Target, an HTH merR-type domain-containing protein from Mycobacterium (the sequence may be one domain of it): MRISDLAKSLHLETHVLRHWEDVGLLHPSRSANGYRDYDSEQATRARIIAHCRQAGLSLPVIGALLDRRSPGRAEIIDAELHRLRARERRLRQTRLFLDHVVECRHSLMERCPSCNSYSQTR
Starting binder, a minibinder of 65 residues: GFEEPLKLFKKYKDPKKAAREIFKYIRESGENPYEYIAELSLELDPLIEPKAYKVTLSLYSLLKQ

Predicted complex (target, then binder):
Amino acid sequence: MRISDLAKSLHLETHVLRHWEDVGLLHPSRSANGYRDYDSEQATRARIIAHCRQAGLSLPVIGALLDRRSPGRAEIIDAELHRLRARERRLRQTRLFLDHVVECRHSLMERCPSCNSYSQTR
Amino acid sequence: GFEEPLKLFKKYKDPKKAAREIFKYIRESGENPYEYIAELSLELDPLIEPKAYKVTLSLYSLLKQ
């Protein structure tokens, strides 16, 4: 599979796939004519990277997921878990605030204790 | 924001030096370095630059210390 066909199938520009190769996430072979050739393994690997990017994971996190022996893997995964737990806390606080707003009978949000409590979260 | 880490990223050509300076800023800021570095990694990815990737990997390695 050529780089243009793979990029099109993933809805990516070809320079993105070249970047993933440059940082060591992809390893296409070269044809006799010098074109990049993605076998089934490398094409599957590119699809996984693209899916993980769509899910909001950074390239270092994806690299750690793809290679159990990658340097710093434990630190990268641990930092990502810290990030995700912090986002979960913020999303939960936002949901609880919206649940209150739907049920709140105050005519002015500034006079509602629960609304004021939410405004003081980070 | 990431205004100061981005300035430090651009200031230093050497990814390891940039990472050390960014890490120093993070430690002095009082932010959680694990969460901060993971968020900064997402900020740097769209630059599509090998330096950004190398800086990010260096930052993760500094968490060991």
């Amino acid at each position: 599979m050529r780089i243009s066909d793979l990029a099109k199938s993933l809805h990516l520009e070809t320079h993105v796939l070249r970047h993933w190769e440059d940082v060591g996430l992809l390893h296409p072979s070269r044809s006799a004519n010098g074109y990049r050739d993605y076998d089934s393994e490398q094409a599957t690997r590119a699809r996984i990277i693209a899916h993980c990017r769509q899910a909001g994971l950074s390239l270092p996190v994806i690299g750690a997921l793809l290679d159990r022996r990658s340097p710093g893997r434990a630190e990268i995964i641990d930092a990502e878990l810290h990030r995700l737990r912090a986002r979960e806390r913020r999303l939960r606080q936002t949901r609880l605030f919206l649940d209150h707003v739907v049920e709140c009978r105050h005519s002015l949000m500034e006079r509602c204790p629960s609304c004021n409590s939410y405004s003081q979260t980070r | 924001g990431f205004e100061e880490p981005l300035k430090l990223f651009k200031k230093y050509k050497d990814p390891k030096k940039a990472a050390r300076e960014i890490f120093k800023y993070i430690r002095e800021s009082g932010e959680n370095p694990y969460e901060y570095i993971a968020e900064l990694s997402l900020e740097l990815d769209p630059l599509i630059e090998p330096k950004a990737y190398k800086v990010t990997l260096s930052l993760y390695s500094l968490l060991k210390q």

The structures and the effects of every edit are computed, the effects from interface scores, and none is measured by experiment.

Tyrosine at position 38

Ala38 lies on the binder's helix 3, where its small side chain packs against Ala79 and Arg83 of the target. What happens when p.Ala38Tyr puts a large aromatic ring there?

Prediction: The mutant is far inferior by the score, and the starting design remains the running best. The model finds no trustworthy placement for Tyr38, so its contacts cannot be read. A likely reason is size: the ring needs much more room than a methyl group, and this helix sits close to the target.

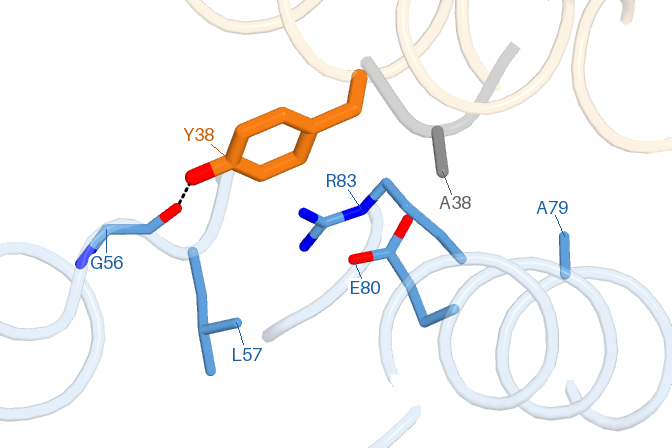
p.Ala38Tyr in close-up, old side chain gray, new one orange, and target residues, including Ala79 and Arg83, blue. Dashes in these pictures mark polar contacts in a single prediction; some don't hold up in repeat predictions, and the text doesn't count them.

Valine at position 48

Ile48 sits in the loop after helix 3 of the binder and packs on two target histidines, His15 and His19. Does p.Ile48Val, which trims the side chain by one carbon but keeps it greasy, change much?

Prediction: By the score this mutant is inferior, so isoleucine stays. Val48 still reaches both His15 and His19, which means the list of contacts does not account for the drop. Perhaps the shorter side chain simply covers less apolar surface.

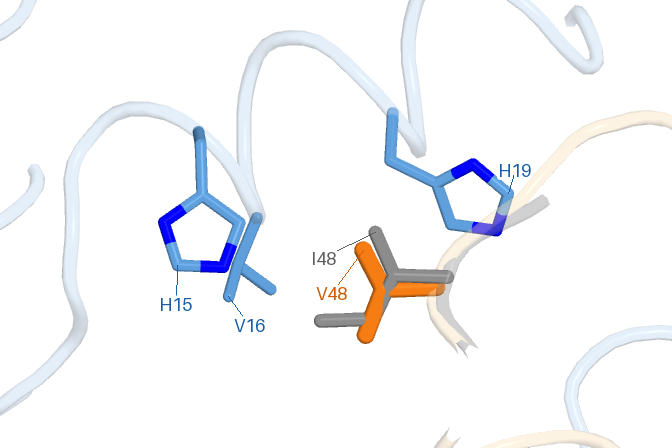
p.Ile48Val in close-up, with target residues His15, Val16 and His19.

Tryptophan at position 45

Near the end of helix 3, the binder's Asp45 does several jobs. It forms a salt bridge with the target's Arg53, packs on Ser58 and Leu59, and hydrogen-bonds to the backbone of Leu59. Can p.Asp45Trp replace all this with a broad aromatic surface?

Prediction: It is inferior by a wide margin, and the running best is unchanged. The pose of Trp45 is too uncertain to interpret. What is sure is that tryptophan has no negative charge to pair with Arg53, and that loss probably costs the mutant dearly.

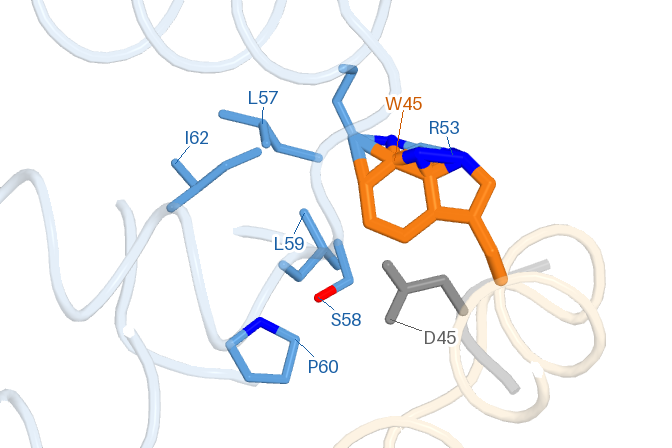
p.Asp45Trp in close-up, with target residues including Arg53, Ser58 and Leu59.

Valine at position 41

Ser41, also on the binder's helix 3, makes a hydrogen bond to Ser58 in a loop of the target. How does the design fare with p.Ser41Val, a side chain of similar size that cannot hydrogen-bond?

Prediction: The score places the mutant below the running best, which therefore keeps its serine. No reliable position emerges for Val41. Losing a polar group opposite a polar target residue may contribute, but without a clear pose this stays a guess.

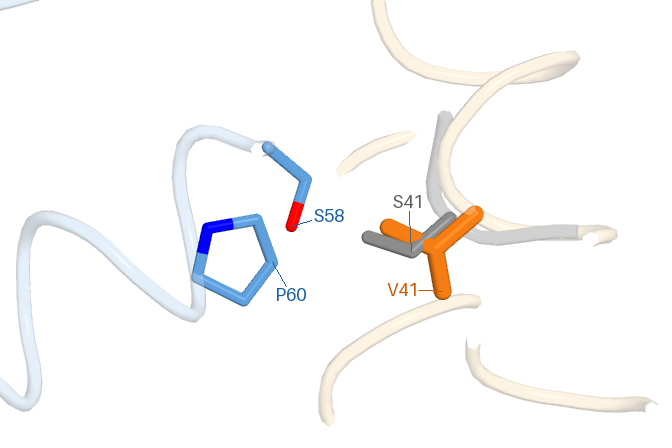
p.Ser41Val in close-up, with target residues Ser58 and Pro60.

Phenylalanine at position 42

Leu42 is at the middle of the helix 3 contact, packing on Leu57, Ser58 and Arg83 of the target. Would p.Leu42Phe, which is still apolar but larger and flat, serve as well?

Prediction: Far from it; the mutant is greatly inferior by the score, and leucine is retained. The model gives Phe42 no dependable placement. Since both side chains are apolar, the likelier problem is the size or shape of the ring.

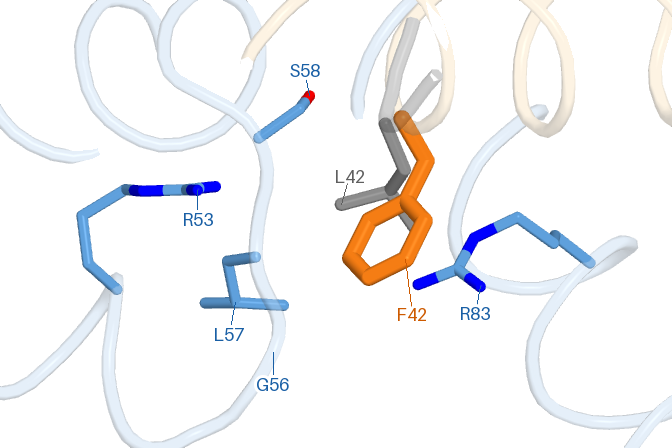
p.Leu42Phe in close-up, with target residues including Leu57, Ser58 and Arg83.

Lysine at position 31 with serine at position 49

Two loop residues of the binder change together here, p.Glu31Lys and p.Glu49Ser. Glu31 has no steady contact with the target, and Glu49 only grazes the target's His19. Can edits at such quiet positions matter?

Prediction: This mutant is superior by the score and becomes the running best, with both edits carried forward. Yet the contacts look as before: Lys31 touches nothing steadily, and Ser49 still makes only slight contact with His19. They do not explain the gain, and since the edits arrive as a pair, neither can be given the credit.

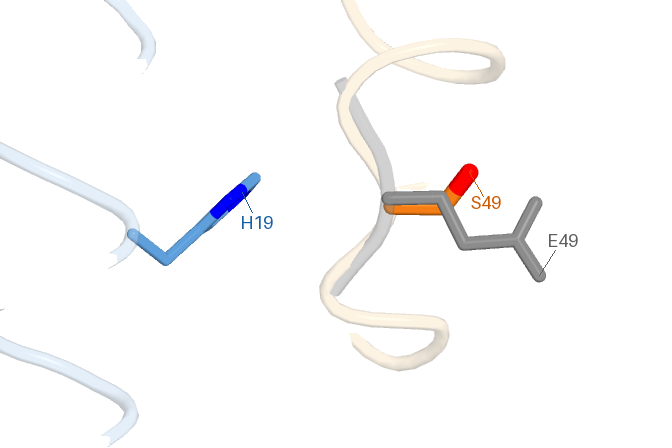
p.Glu49Ser in close-up, with target residue His19.

Glutamine at position 39 with asparagine at position 42

The binder's Glu39 packs on the target's Arg83 and forms salt bridges with Arg83 and Arg87, while Leu42 packs on Leu57, Ser58 and Arg83. What follows when p.Glu39Gln removes a charge and p.Leu42Asn makes an apolar position polar?

Prediction: The pair is far inferior by the score, and neither edit is kept. Neither new side chain settles into a pose worth reading. Losing the negative charge that faces two arginines and losing the apolar side chain could both hurt, but this mutant cannot tell them apart.

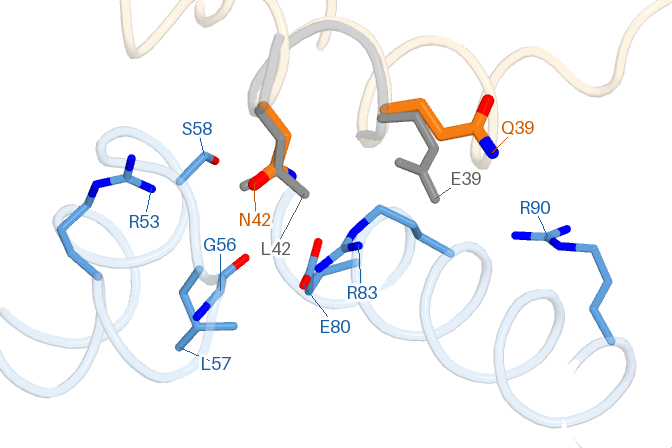
p.Glu39Gln and p.Leu42Asn in close-up, with target residues including Leu57, Ser58 and Arg83.

Proline at position 38 with aspartate at position 42

Helix 3 of the binder again takes two edits, p.Ala38Pro and p.Leu42Asp. Ala38 packs on the target's Ala79 and Arg83, and Leu42 on Leu57, Ser58 and Arg83. Can the helix absorb both?

Prediction: By the score the mutant falls far below the running best, which stands. Both placements are uncertain. Proline tends to disrupt the middle of a helix, and aspartate brings charge where leucine was apolar, so either edit may be to blame, or both.

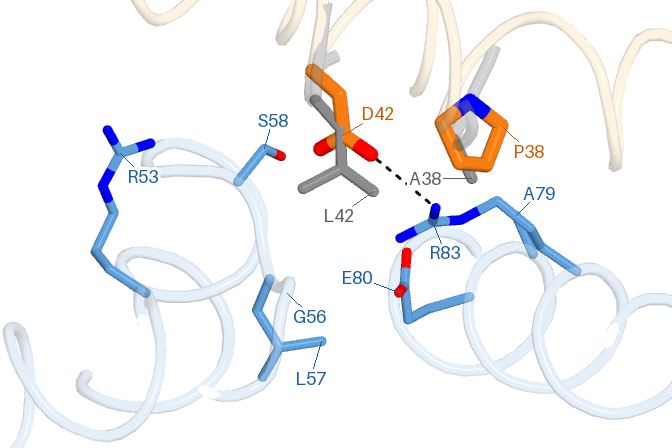
p.Ala38Pro and p.Leu42Asp in close-up, with target residues including Leu57, Ala79 and Arg83.

Serine at position 56

Thr56 is on the binder's helix 4 and packs on the target's Pro60. What does p.Thr56Ser do, given that it removes one methyl group and keeps the hydroxyl?

Prediction: The mutant is superior by the score, and Ser56 joins the running best. Curiously, the contact shrinks, with Ser56 just brushing Pro60. The contacts therefore offer no reason for the gain; at most they suggest that close packing by this residue is not essential.

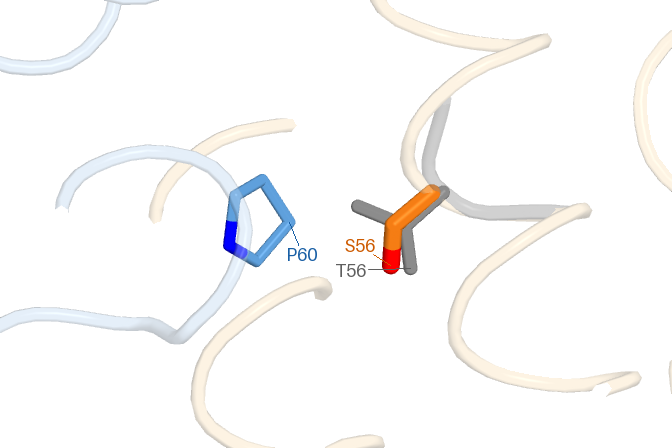
p.Thr56Ser in close-up, with target residue Pro60.

Isoleucine at position 60

Further along helix 4, the binder's Tyr60 packs on Pro60, Ile76 and Ala79 of the target. Can the smaller, purely apolar side chain of p.Tyr60Ile fill the same place?

Prediction: It is inferior by a large margin, and tyrosine stays. Ile60 packs on the target's Glu75 and Ile76 but no longer on Pro60 or Ala79. The binder's Lys64 gains a salt bridge with Glu75, while Ser41 loses its hydrogen bond to Ser58. The likeliest reason is that isoleucine is too small to span what the tyrosine ring covers.

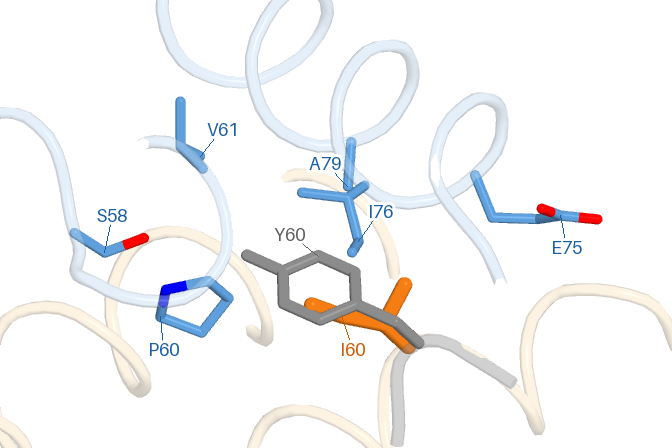
p.Tyr60Ile in close-up, with target residues including Pro60, Glu75, Ile76 and Ala79.

Lysine at position 46

Pro46 is near the end of the binder's helix 3 and has no steady contact with the target. Does p.Pro46Lys, a swap to a long, positively charged side chain, make any difference?

Prediction: The score rates this mutant superior, and Lys46 is carried forward in the new running best. Lys46 itself makes no steady contact either, and the hydrogen bond from the binder's Ser41 to the target's Ser58 disappears. The gain is thus unexplained by the interface; an effect on the binder's own helix is possible, but not shown.

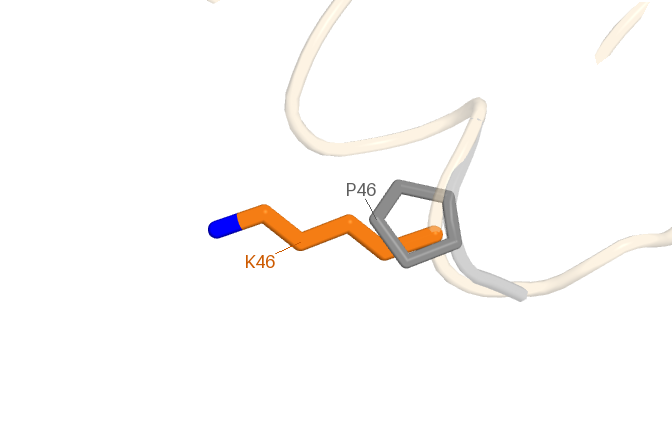
p.Pro46Lys in close-up, with no target residue close enough to be drawn.

Glutamate at position 56

Position 56 on helix 4 now holds serine, which only skims the target's Pro60. Is there something to be won with p.Ser56Glu, which is longer and negatively charged?

Prediction: The mutant is about level with the running best by the score, and serine is kept. Glu56 does pack on Pro60, so contact increases without a clear return. Proline offers no charge for glutamate to pair with, which may be why.

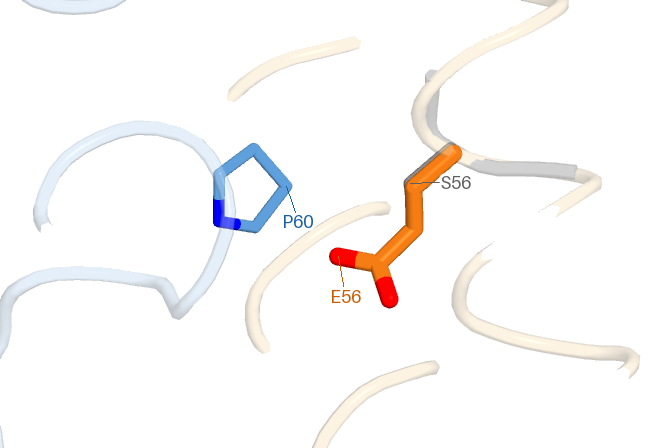
p.Ser56Glu in close-up, with target residue Pro60.

Histidine at position 38

Ala38 of the binder still packs on the target's Ala79 and Arg83. Could p.Ala38His, with a polar ring of moderate size, make more of this spot?

Prediction: It is inferior by the score, so alanine remains. His38 packs on Arg83 and hydrogen-bonds to it, but gives up Ala79. Around it, the binder's Glu35 trades packing on Ala86 for packing and a salt bridge with Arg83, Ser41 regains its hydrogen bond to Ser58, Tyr34 no longer packs on Asp78, and Glu39 no longer packs on Arg83. The added bulk probably disturbs neighbors by more than the new polar contacts repay.

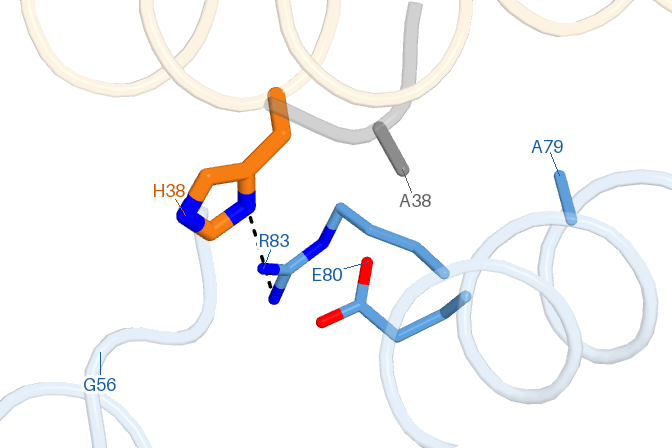
p.Ala38His in close-up, with target residues Gly56, Ala79, Glu80 and Arg83.

Glutamine at position 42

Leu42 of the binder packs on the target's Leu57, Ser58 and Arg83. How does p.Leu42Gln compare, being similar in length but polar?

Prediction: The running best holds, as the mutant is inferior by the score. Gln42 keeps its packing on Arg83 and gains a hydrogen bond to the backbone of Gly56, but its packing on Leu57 and Ser58 is gone. One hydrogen bond seems a poor exchange for apolar contact with Leu57.

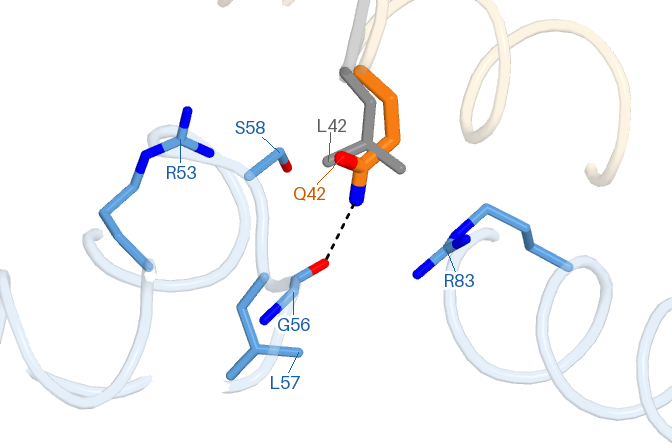
p.Leu42Gln in close-up, with target residues including Gly56, Leu57, Ser58 and Arg83.

Leucine at position 45

Asp45 of the binder pairs with the target's Arg53 in a salt bridge, packs on Arg53, Ser58 and Leu59, and hydrogen-bonds to the backbone of Leu59. What if p.Asp45Leu keeps roughly the size but drops the charge?

Prediction: The mutant is again far inferior by the score, and aspartate stays. Leu45 has no reliable pose. As with tryptophan, an uncharged side chain cannot pair with Arg53, which is the simplest account of the loss.

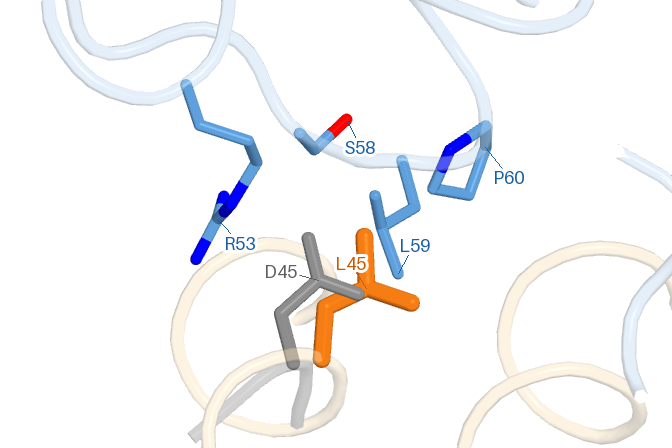
p.Asp45Leu in close-up, laid onto the earlier design's pose, with target residues Arg53, Ser58, Leu59 and Pro60.

Glutamate at position 45

The same aspartate, with the same contacts to Arg53, Ser58 and Leu59 of the target, is now replaced by its longer relative in p.Asp45Glu. Is the negative charge enough?

Prediction: Not quite, since the mutant is still inferior by the score and is not adopted. Glu45 preserves the salt bridge, the packing and the hydrogen bond to the backbone of Leu59. Nearby, however, the binder's Leu42 no longer packs on the target's Leu57. The extra length may shift the fit slightly, so size appears to count along with charge.

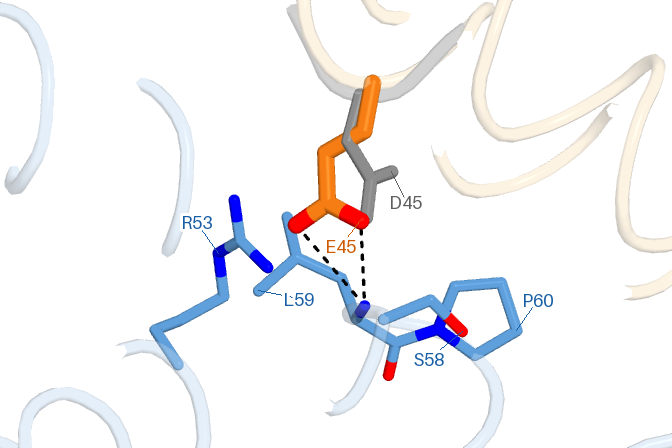
p.Asp45Glu in close-up, with target residues Arg53, Ser58, Leu59 and Pro60.

Tyrosine at position 42

Leu42 of the binder, packed on the target's Leu57, Ser58 and Arg83, gives way to a large ring bearing a hydroxyl in p.Leu42Tyr. Does that ring find a home?

Prediction: By the score it is much inferior, and leucine is kept once more. Tyr42 packs on Gly56, Leu57 and Ser58 but leaves Arg83, and the binder's Glu39 loses its salt bridge with Arg87. As with phenylalanine, the bulk of the ring is the probable obstacle.

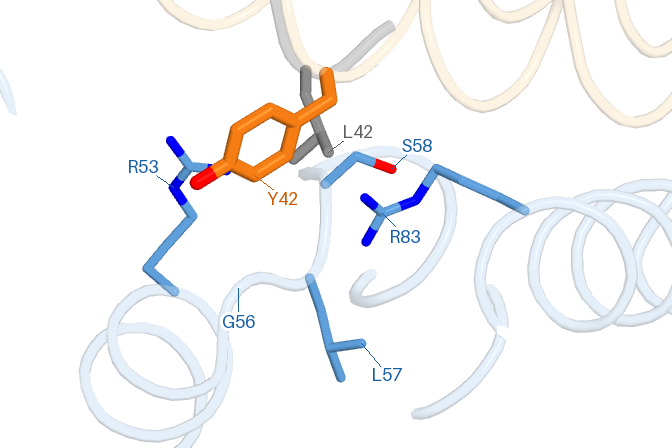
p.Leu42Tyr in close-up, with target residues including Gly56, Leu57, Ser58 and Arg83.

Arginine at position 64

Lys64, near the end of the binder's helix 4, packs on the target's Glu75. Does p.Lys64Arg, which swaps one positive side chain for another, alter the picture?

Prediction: Hardly at all; the two designs are about equal by the score, and lysine stays. Arg64 packs on Glu75 just as lysine does. Either positive charge seems to suit this acidic neighbor.

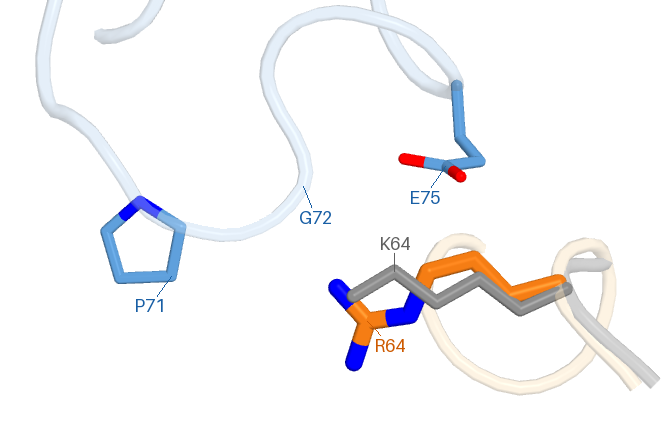
p.Lys64Arg in close-up, with target residues Pro71, Gly72 and Glu75.

Phenylalanine at position 48 with glutamine at position 49

In the loop after helix 3, the binder's Ile48 packs on the target's His15 and His19, and Ser49 lightly touches His19. What do p.Ile48Phe and p.Ser49Gln do together?

Prediction: The mutant scores about the same as the running best, which is left as it is. Phe48 keeps both histidines and adds Val16, and Gln49 still has only a light touch on His19. Meanwhile the binder's Leu42 loses its packing on Leu57. Gain and loss may offset each other, though the paired edits cannot be separated.

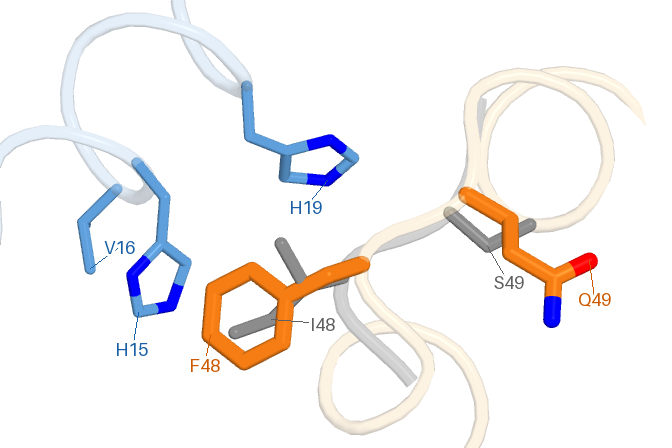
p.Ile48Phe and p.Ser49Gln in close-up, with target residues His15, Val16 and His19.

The design that stands at the end

Which sequence is the overall best? It is the starting design with p.Glu31Lys, p.Glu49Ser, p.Thr56Ser and p.Pro46Lys, and it is far superior to the start by the score.

Final binder: GFEEPLKLFKKYKDPKKAAREIFKYIRESGKNPYEYIAELSLELDKLISPKAYKVSLSLYSLLKQ

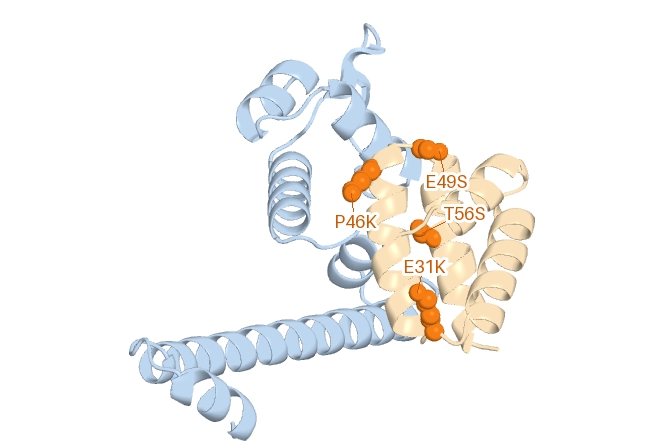
The whole final complex, target pale blue and binder pale orange, with the side chains that differ from the start as orange spheres.

What this target wants from a binder

Which positions carry the interface, and what does each need? The predictions favor an apolar, medium-sized leucine at 42, against the target's Leu57, Ser58 and Arg83; rings and glutamine are all inferior there. Position 45 wants a negative charge for Arg53, and the short aspartate over glutamate. Position 38 is best left small. Tyr60 should keep its broad ring over Pro60, Ile76 and Ala79, at least in preference to isoleucine. Position 48 favors isoleucine over valine beside the two histidines, with phenylalanine tolerated in a paired edit. A positive charge at 64 suits Glu75.

Glu35 and Glu39 face the target's arginines in the final model, so keeping their negative charge is sensible, though Glu39 is tested only alongside another edit and Glu35 not at all. Tyr34, Tyr53 and Leu57 also make contact but are untested.

What should be avoided? Chiefly bulk at 38, rings or polar groups at 42, and uncharged side chains at 45. Valine at 41 is also disfavored, although the final model does without the hydrogen bond from Ser41. Finally, all the gains come from positions with little or no contact, or where contact shrinks, so the edges of an interface deserve trials even when its contacts cannot explain the result.